How does a small protein hold a surface where acidic side chains, which are costly to strip of water, lie beside an exposed hydrophobic patch? That is the problem posed by this site on a predicted nucleotidyltransferase from Clostridiaceae, here approached with a 93-residue helical minibinder. All structures and binding effects are model predictions, and experiments might show otherwise.

Target sequence: MLNIENEIESLKKYFSRQPDILGVWIVGSYGTEYQREESDIDFAILYNKDINDLEEIKYACDITEILKIDNIDTINLRKAPITLQFKTINEGRTLYEADYIRVCDYIEYVINSYQHNKYYLDQFDKDYFGSF

Starting binder: PSLLEYYLTRAVLRVAPQKPQPKKERKFLRRARRKLYRILEAVKENNSESLTEAQVASIRDIIAELERRLGDEPQAREAISYLRKALAAAASN

The two are predicted to dock like this:
């Protein structure tokens, strides 16, 4: 079973040196009863700006080098659907926060955006399925 | 950038997981992309126009797996094309 707890402080130190990274969460099955040996460890990363694909790949590679494992996935929260962003802040394990207030502002944005998205989806369902 | 570096960069950008691909194929693509990125970085750091035997073998394995798993997908075919061009560029130096 994969276990990265001894490397957590090294990861936090690495992230603190990356000016583009605002926050990092562990999501998915890691640390839960549903974790399996072949399971990836999922890192949801909040960047403070748009970054290109090569930069995303660089961060993933650096994480694998620090952990000495290749069973990881990274998720760019700025590109993720709002439902995944909400699941991250609601269920994820916070690993790193560069700025407490900026992360709180992000959390508020996600909550408001998720409620807005849910409202329109509920209105669409009522309009569409209500005519059946 | 050298032709080797150019083709590797293009390949890295084309080896990307996409829905509705099965979870196993997306996992393969993520790992393949990281391997290719490490090769690209080594080429850039050494200002190299050639590949080591290990790097060539790794690229050939990735090509074979892309064809076997994803051969009908346009993006995978593009990735394979760029990887073959990278191998050719490396062989001519």
């Amino acid at each position: 079973m994969l276990n990265i707890e001894n490397e957590i402080e090294s990861l936090k130190k690495y992230f603190s040196r990356q000016p583009d990274i605002l926050g990092v969460w562990i999501v998915g099955s890691y640390g839960t009863e549903y974790q399996r040996e072949e399971s990836d460890i999922d890192f949801a990363i909040l960047y403070n700006k748009d970054i290109n694909d090569l930069e995303e790949i660089k961060y993933a590679c650096d994480i694998t080098e620090i952990l000495k494992i290749d069973n990881i996935d990274t998720i760019n929260l700025r590109k993720a659907p709002i439902t995944l962003q909400f699941k991250t802040i609601n269920e994820g394990r916070t690993l790193y926060e560069a700025d407490y207030i900026r992360v709180c502002d992000y959390i508020e944005y996600v909550i408001n955006s998720y409620q807005h998205n849910k409202y329109y989806l509920d209105q669409f369902d009522k309009d569409y399925f209500g005519s059946f | 950038p050298s032709l080797l570096e150019y083709y590797l960069t293009r390949a890295v950008l084309r080896v990307a997981p996409q829905k509705p691909q099965p979870k196993k194929e997306r996992k393969f693509l993520r790992r393949a992309r990281r391997k290719l990125y490490r090769i690209l970085e080594a080429v850039k750091e050494n200002n190299s126009e050639s590949l080591t035997e290990a790097q060539v073998a790794s690229i050939r394995d990735i090509i074979a797996e892309l064809e076997r798993r994803l051969g009908d997908e346009p993006q995978a075919r593009e990735a394979i094309s760029y990887l073959r061009k990278a191998l050719a560029a490396a062989a001519s130096n």

At the start, the binder's second helix presents Lys27, Arg30, Arg31, Arg34 and Arg38 to an acidic region that includes the target's Asp40, Asp70 and Asp73. Binder Arg33 and Tyr37, with Val12 and Leu13 from the first helix, cover the target helix bearing Leu54 and Ile57. Each step changes binder residues in the baseline, the best design so far.

What is Tyr37 to His likely to do to binding? Likely diminish it. On the second helix, the tyrosine lies against the target's Leu54, Ile57, Lys58 and Cys61, whereas the histidine variant cannot be placed reliably. A smaller, more polar ring probably covers this patch less well, and Tyr37 stays.

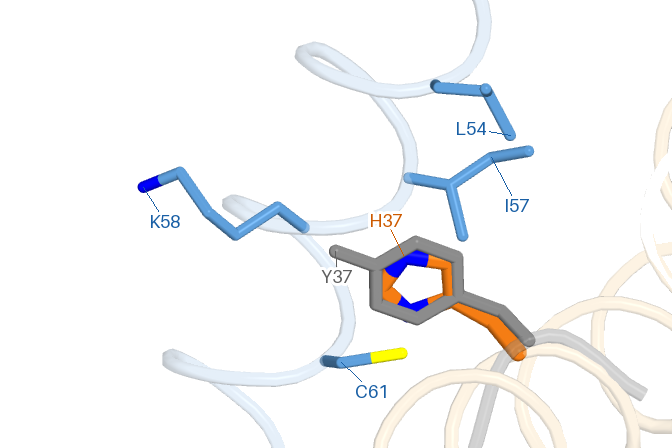
Tyr37 to His, with the old side chain gray, the new one orange, and target Leu54, Ile57, Lys58 and Cys61 blue. Each close-up shows one of several predicted models, with close polar atoms joined by dashes; only those that persist from model to model count as bonds in the text.

How is the effect of Arg30 to Ala with Arg38 to Leu best characterised? Very unfavourable: predicted binding suffers greatly. Arg30 forms salt bridges with target Asp40 and Asp73, while Arg38 pairs with target Asp70 and hydrogen-bonds to Thr64. Neither new side chain can make such bonds, and no dependable complex emerges, though the blame cannot be divided between them.

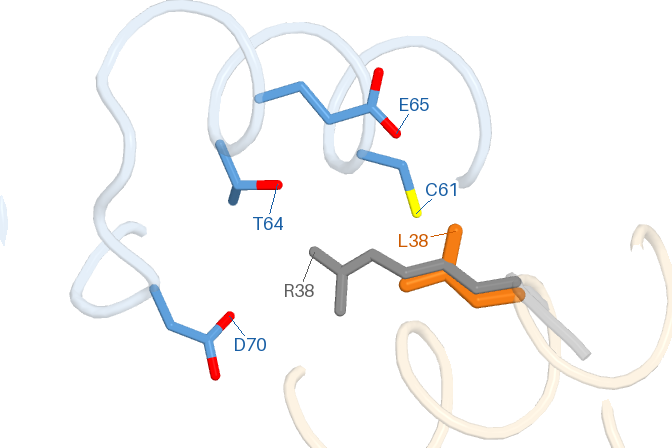
Arg38 to Leu, beside target Cys61, Thr64, Glu65 and Asp70.

Can Asn47 to Glu be regarded as beneficial for engaging the target? No, it is predicted to be inconsequential. This loop position makes no lasting contact in either form, so the added charge presumably lies too far away to matter. The baseline stands.

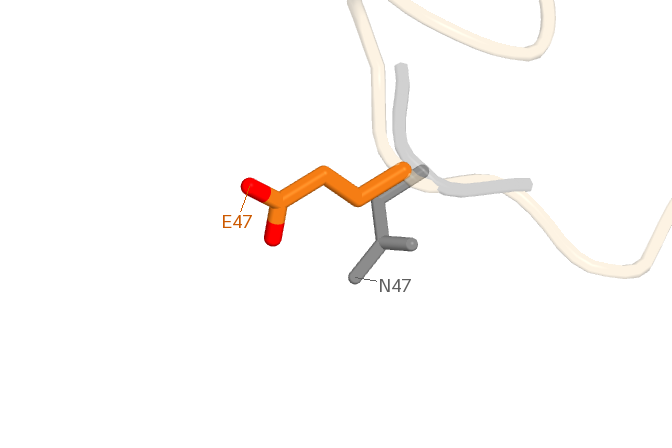
Asn47 to Glu, with no target residue close enough to draw.

What are Lys27 to Arg, Arg30 to Met and Arg33 to Leu likely to do to binding? Likely very little. Position 27 trades the target's Asp40 and Glu38 backbone for a hydrogen bond to Asn71. Met30 gives up the arginine's salt bridges and only grazes the target, while Leu33 keeps target Ile57 and adds Cys61. The binder shifts, bringing its Val12 and Ala16 onto Ile57 but lifting its Leu13 off Leu54. New nonpolar contact may offset the lost charge pairs, and the changes are not kept.

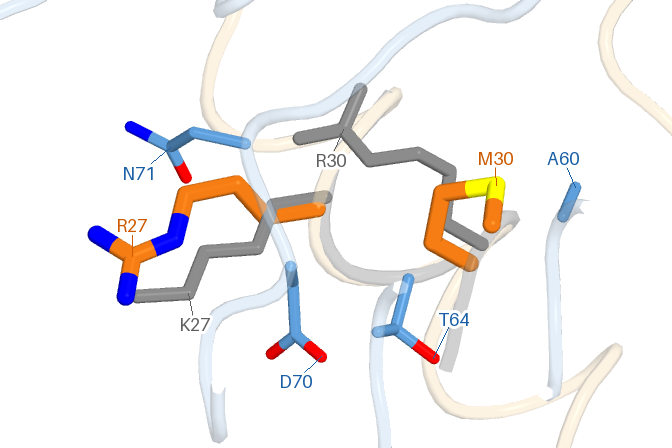
Lys27 to Arg and Arg30 to Met near target Ala60, Thr64, Asp70 and Asn71, with the old binder laid onto the new pose.

What effect do Ala42 to Ser and Lys44 to Arg have? A neutral one: computed binding is about the same. Both sit late in the second helix, without a persistent target partner before or after, and neither is carried forward.

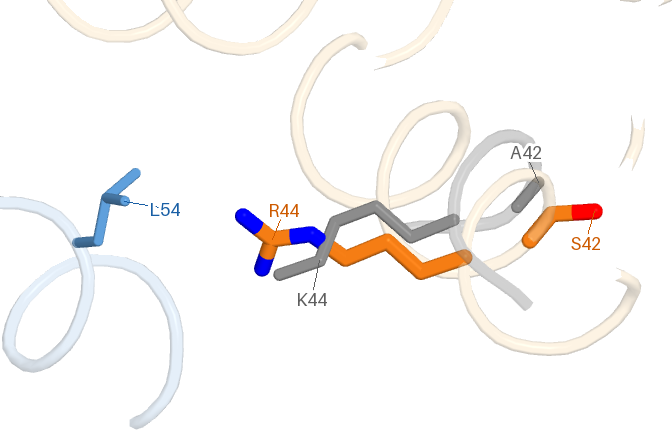
Lys44 to Arg and Ala42 to Ser, with target Leu54.

Is Lys44 to Arg beneficial on its own? No, it makes no appreciable difference to predicted binding. One positive side chain replaces another, and neither holds the target steadily. The starting design remains the baseline.

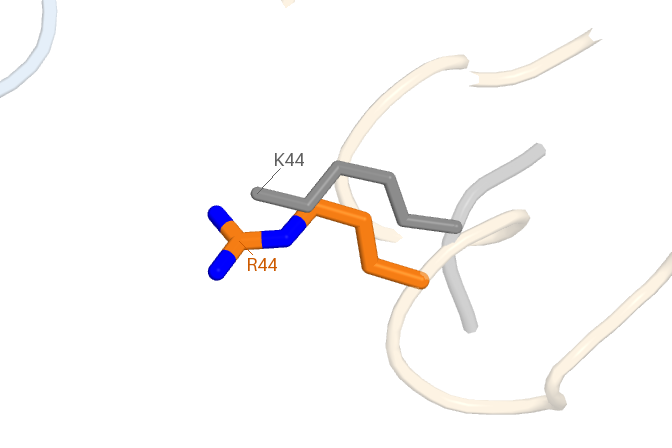
Lys44 to Arg, with no target residue within drawing range.

What are Leu13 to Glu and Arg34 to Ile likely to do to binding? Likely diminish it sharply. Leu13 rests on target Leu54. Arg34 runs along target Ala60, Cys61 and Thr64, hydrogen-bonds to the backbone of Asp70 and Ile72, and pairs with the Asp70 carboxylate. The variant finds no convincing placement. A charge beside Leu54, the loss of arginine's reach and polar tip, or both could be responsible.

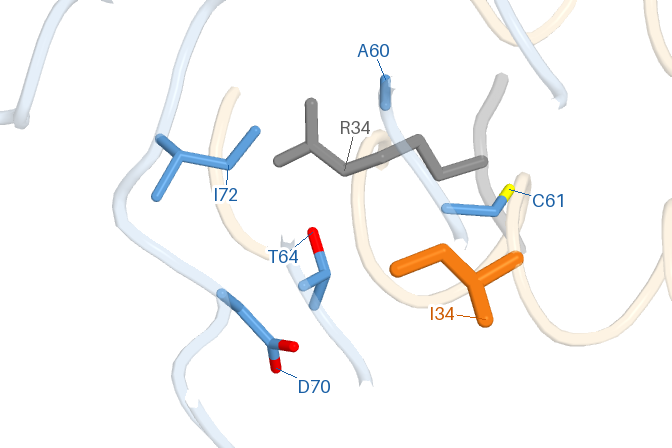
Arg34 to Ile, among target Ala60, Cys61, Thr64, Asp70 and Ile72.

How is the effect of Gln21 to Phe with Arg33 to Gln best described? Favourable: predicted binding improves. Loop position 21 has no steady partner either way, and Gln33 leans on target Ile57 as the arginine does, while binder Arg38 loses its salt bridge to Asp70. These contacts do not explain the gain, and neither change can be credited alone. Both enter the baseline.

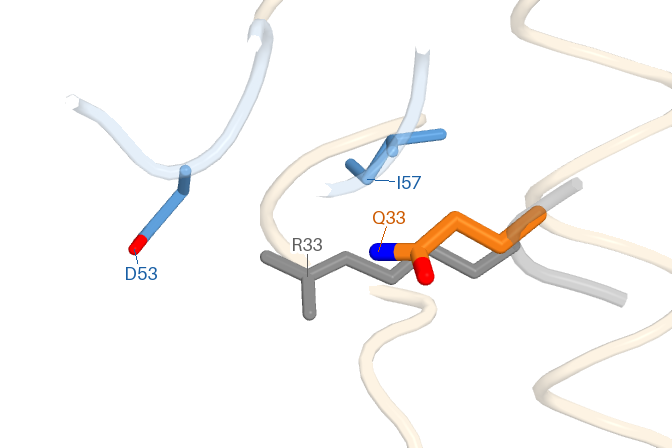
Arg33 to Gln, beside target Asp53 and Ile57.

Can Leu3 to Ala be regarded as beneficial? Yes, it is predicted to help binding. Neither residue at this first-helix position stays in touch with the target, so the contacts offer no explanation. Ala3 joins the baseline.

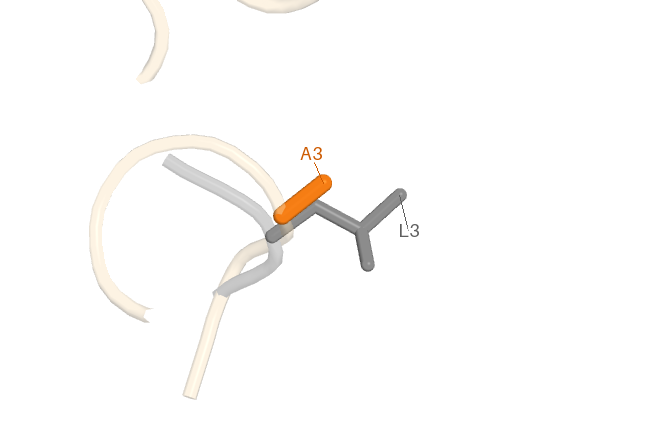
Leu3 to Ala, with no target residue near enough to show.

What is Arg30 to Asn likely to do to binding? Likely weaken it. In this baseline, the arginine pairs with target Asp40 and Asp73 and hydrogen-bonds to the Ile72 backbone. Asparagine manages only a hydrogen bond to Asp73, and binder Arg34 also loses its bond to Ile72. A short, neutral amide seems a poor substitute between these carboxylates when little else compensates, so Arg30 stays.

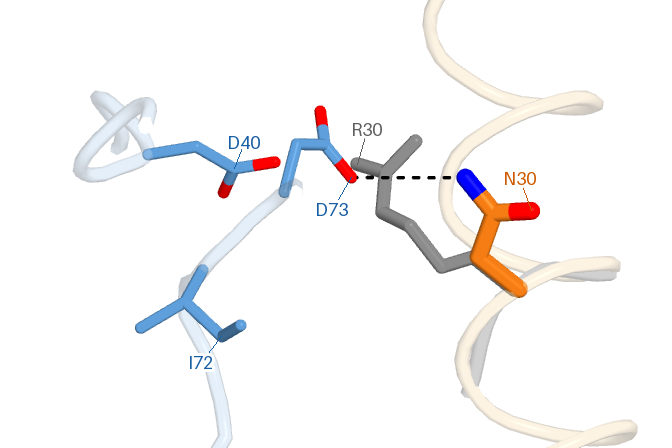
Arg30 to Asn, facing target Asp40, Ile72 and Asp73.

What is the combined effect of Gln33 to Trp, Arg34 to Asp and Arg38 to Ser? Strongly unfavourable: modelled binding suffers badly. In the baseline, Gln33 meets target Ile57, Arg34 pairs with Asp70, and Arg38 bonds to target Thr64 and Glu65. The variant has no trustworthy bound arrangement. Removing both arginines and setting an acid near Asp70 plausibly turns attraction into repulsion, although the bulky tryptophan may contribute.

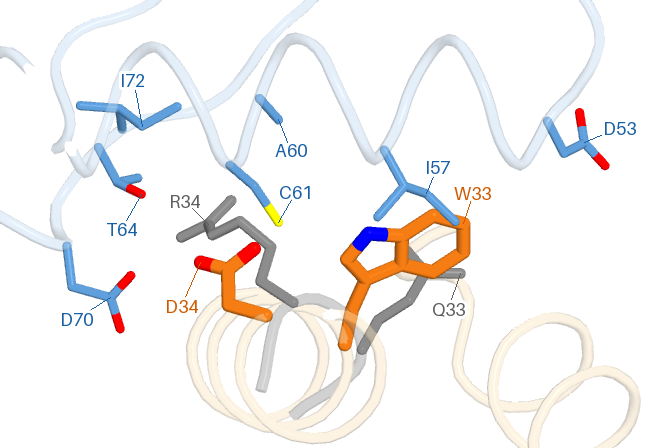
Arg34 to Asp and Gln33 to Trp near target Ile57, Cys61, Thr64 and Asp70, with the variant laid onto the earlier design's pose.

Can Arg30 to Leu, Arg34 to Lys and Tyr37 to Phe together be considered beneficial? No, they are predicted to be highly detrimental. Leu30 touches target Asp73 but forms no salt bridges, and Lys34 bonds to target Thr64 and the Ile72 backbone but lets go of Asp70. Phe37 keeps the tyrosine's contacts, which suggests, without proving, that the lost charge pairs matter more. New salt bridges from binder Arg26 and Arg38 do not rescue the variant.

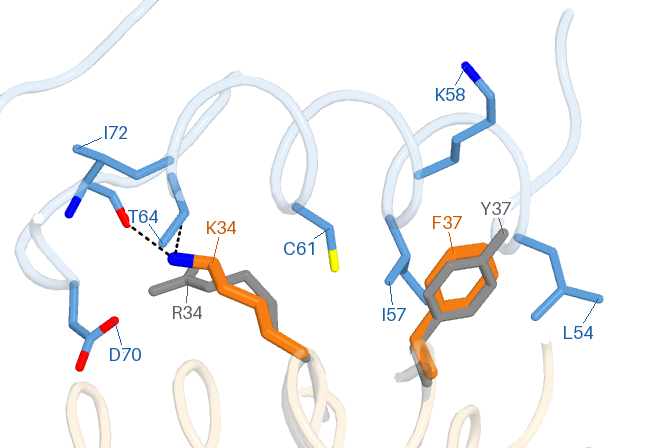
Arg34 to Lys and Tyr37 to Phe, with target Leu54, Ile57, Cys61, Thr64, Asp70 and Ile72.

What are Lys27 to Leu, Arg30 to Lys and Ile80 to Ala likely to do to binding? Likely enhance it. Position 27 leaves target Glu38 and Asp40 to lie against Asp70 and Asn71. Lys30 preserves the salt bridges to Asp40 and Asp73 and the bond to the Ile72 backbone, while position 80, on the fourth helix, has no stable target contact.

Elsewhere, binder Lys23 takes up the Glu38 backbone and Val12 reaches Ile57, though Arg34 and Arg38 lose hydrogen bonds. Added packing with the charge at position 30 intact may account for the gain, but no single change is isolated. All three pass into the baseline.

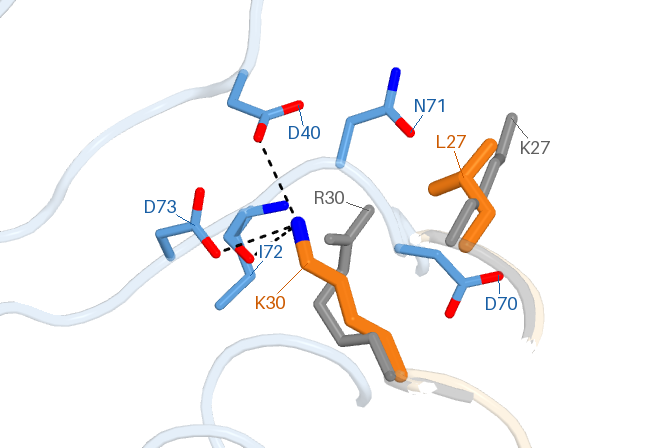
Arg30 to Lys and Lys27 to Leu near target Asp40, Asp70, Asn71 and Asp73, with the old binder laid onto the new pose.

How is the effect of the binder's Glu65 to Gln and Pro74 to Arg best characterised? Unfavourable: expected binding suffers. These positions, on the third and fourth helices, have no regular target partners, yet binder Val12 slips from Ile57, and Lys23 and Lys30 lose their bonds to the target backbone. The effect appears indirect, its cause is unclear, and the baseline holds.

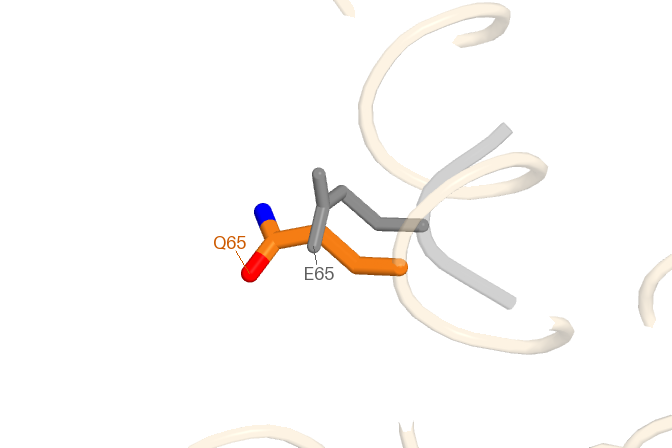
Binder Glu65 to Gln, with no target residue close enough to appear.

Can Lys24 to Glu with Lys44 to Arg be counted as beneficial? No, the pair is predicted to be inconsequential. Position 24 is on the second helix but does not engage the target, which may be why it tolerates charge reversal. Arg44 merely brushes target Leu54. Neither is retained.

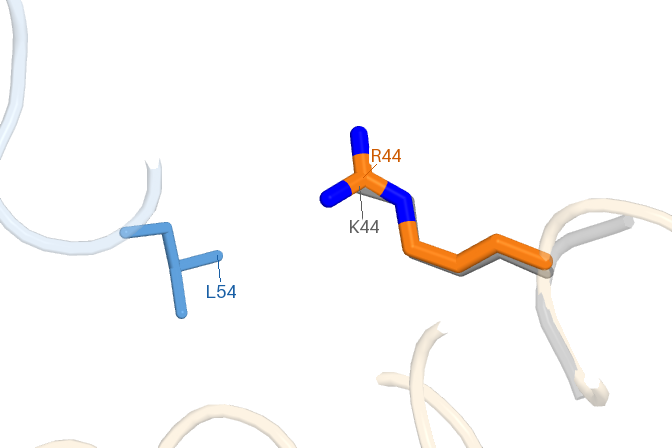
Lys44 to Arg, near target Leu54.

What are the binder changes Val12 to Thr, Lys44 to Arg and Glu65 to Gln likely to do to binding? Likely reduce it. Val12 sits against target Leu54 and Ile57, which threonine only skims, and binder Arg34 loses its Asp70 salt bridge while regaining backbone hydrogen bonds. A hydroxyl in place of a methyl probably suits the hydrophobic patch poorly. Arg44 is neutral when tried alone, but Gln65, though off the interface, appears in another weaker variant, so threonine cannot take sole blame.

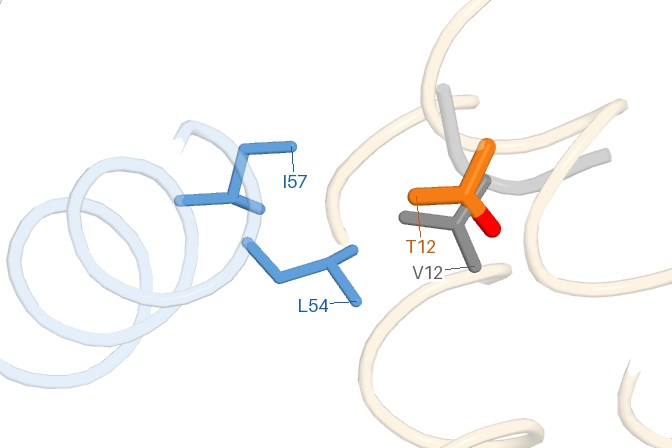
Val12 to Thr, beside target Leu54 and Ile57.

What effect do Lys30 to Arg and Arg38 to Lys have? A markedly unfavourable one: predicted binding falls a long way. Arg30 keeps the salt bridges to target Asp40 and Asp73, but Lys38 loses those that Arg38 now makes with target Asp62 and Glu65. Binder Leu27 also leaves Asp70 and Asn71. Since Arg30 serves in earlier baselines, the shorter reach of Lys38 is a reasonable suspect, although Arg30 may fit poorly alongside Leu27. Conserving charge does not guarantee the same contacts.

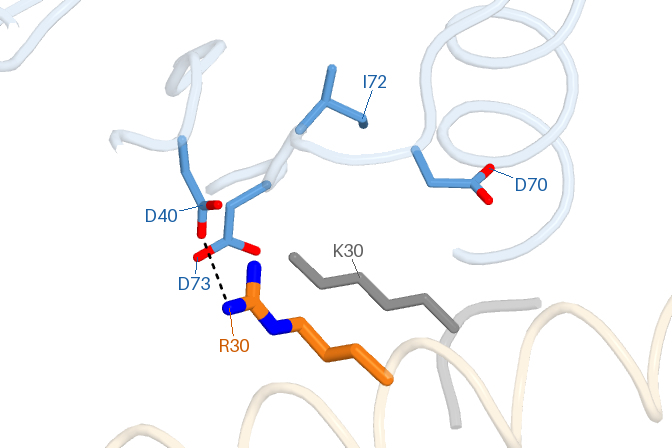
Lys30 to Arg, with target Asp40, Asp70, Ile72 and Asp73.

Can Ala42 to Ser, Lys44 to Arg and Asn47 to Glu together be regarded as beneficial? No, computed binding is essentially unaltered. Arg44 makes only glancing contact with target Leu54, the other two positions remain unengaged, and the baseline is unchanged.

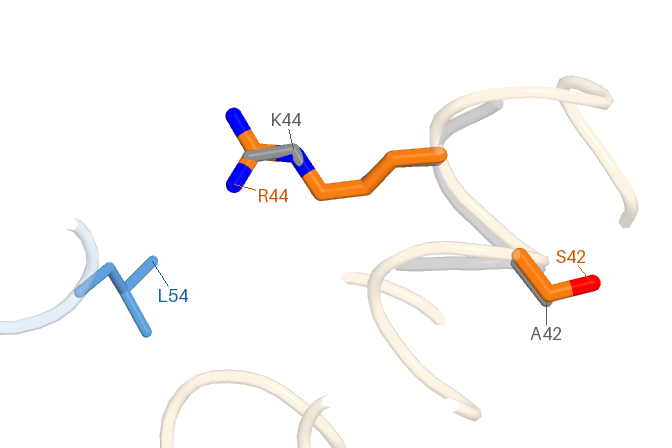
Lys44 to Arg and Ala42 to Ser, shown with target Leu54.

The best design overall carries Leu3 to Ala, Gln21 to Phe, Lys27 to Leu, Arg30 to Lys, Arg33 to Gln and Ile80 to Ala. It is predicted to bind far better than the start, with a confidently modelled interface.

Final binder: PSALEYYLTRAVLRVAPQKPFPKKERLFLKRAQRKLYRILEAVKENNSESLTEAQVASIRDIIAELERRLGDEPQAREAASYLRKALAAAASN

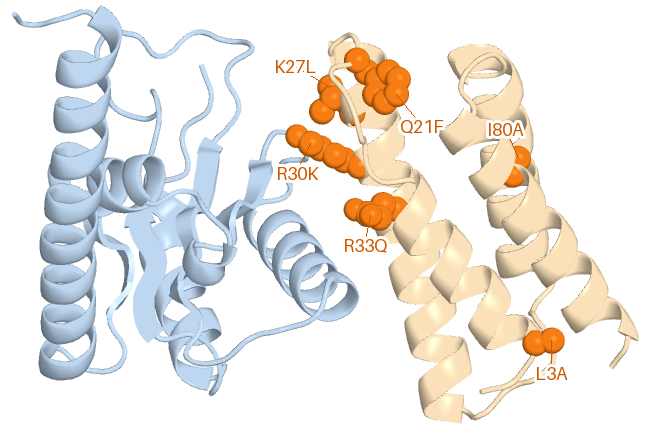
The whole final complex, with the target pale blue, the binder pale orange, and side chains that differ from the start as orange spheres.

Against this target, the predictions favour long, positive side chains along the binder's second helix. Lys30 pairs with target Asp40 and Asp73, Arg26 with Asp40, Arg31 and Arg34 with Asp70, and Arg38 with Asp62 and Glu65. Arginine appears preferable at 34 and 38, since every variant replacing either fares far worse, although always alongside other changes. Binder positions 27 and 33 need no charge, and leucine and glutamine serve there.

For the target's hydrophobic patch around Leu54, Ile57 and Cys61, the predictions favour a large aromatic ring at binder position 37 and nonpolar neighbours such as Val12, Leu13 and Leu40. They argue against making that cover more polar, placing acids opposite the target's carboxylates, or removing the charge at position 30 without compensating contacts. The changes tried at binder positions 24, 42, 44 and 47 do little, but others away from the interface can help or hurt, so a lack of contact is no guarantee that a change is neutral.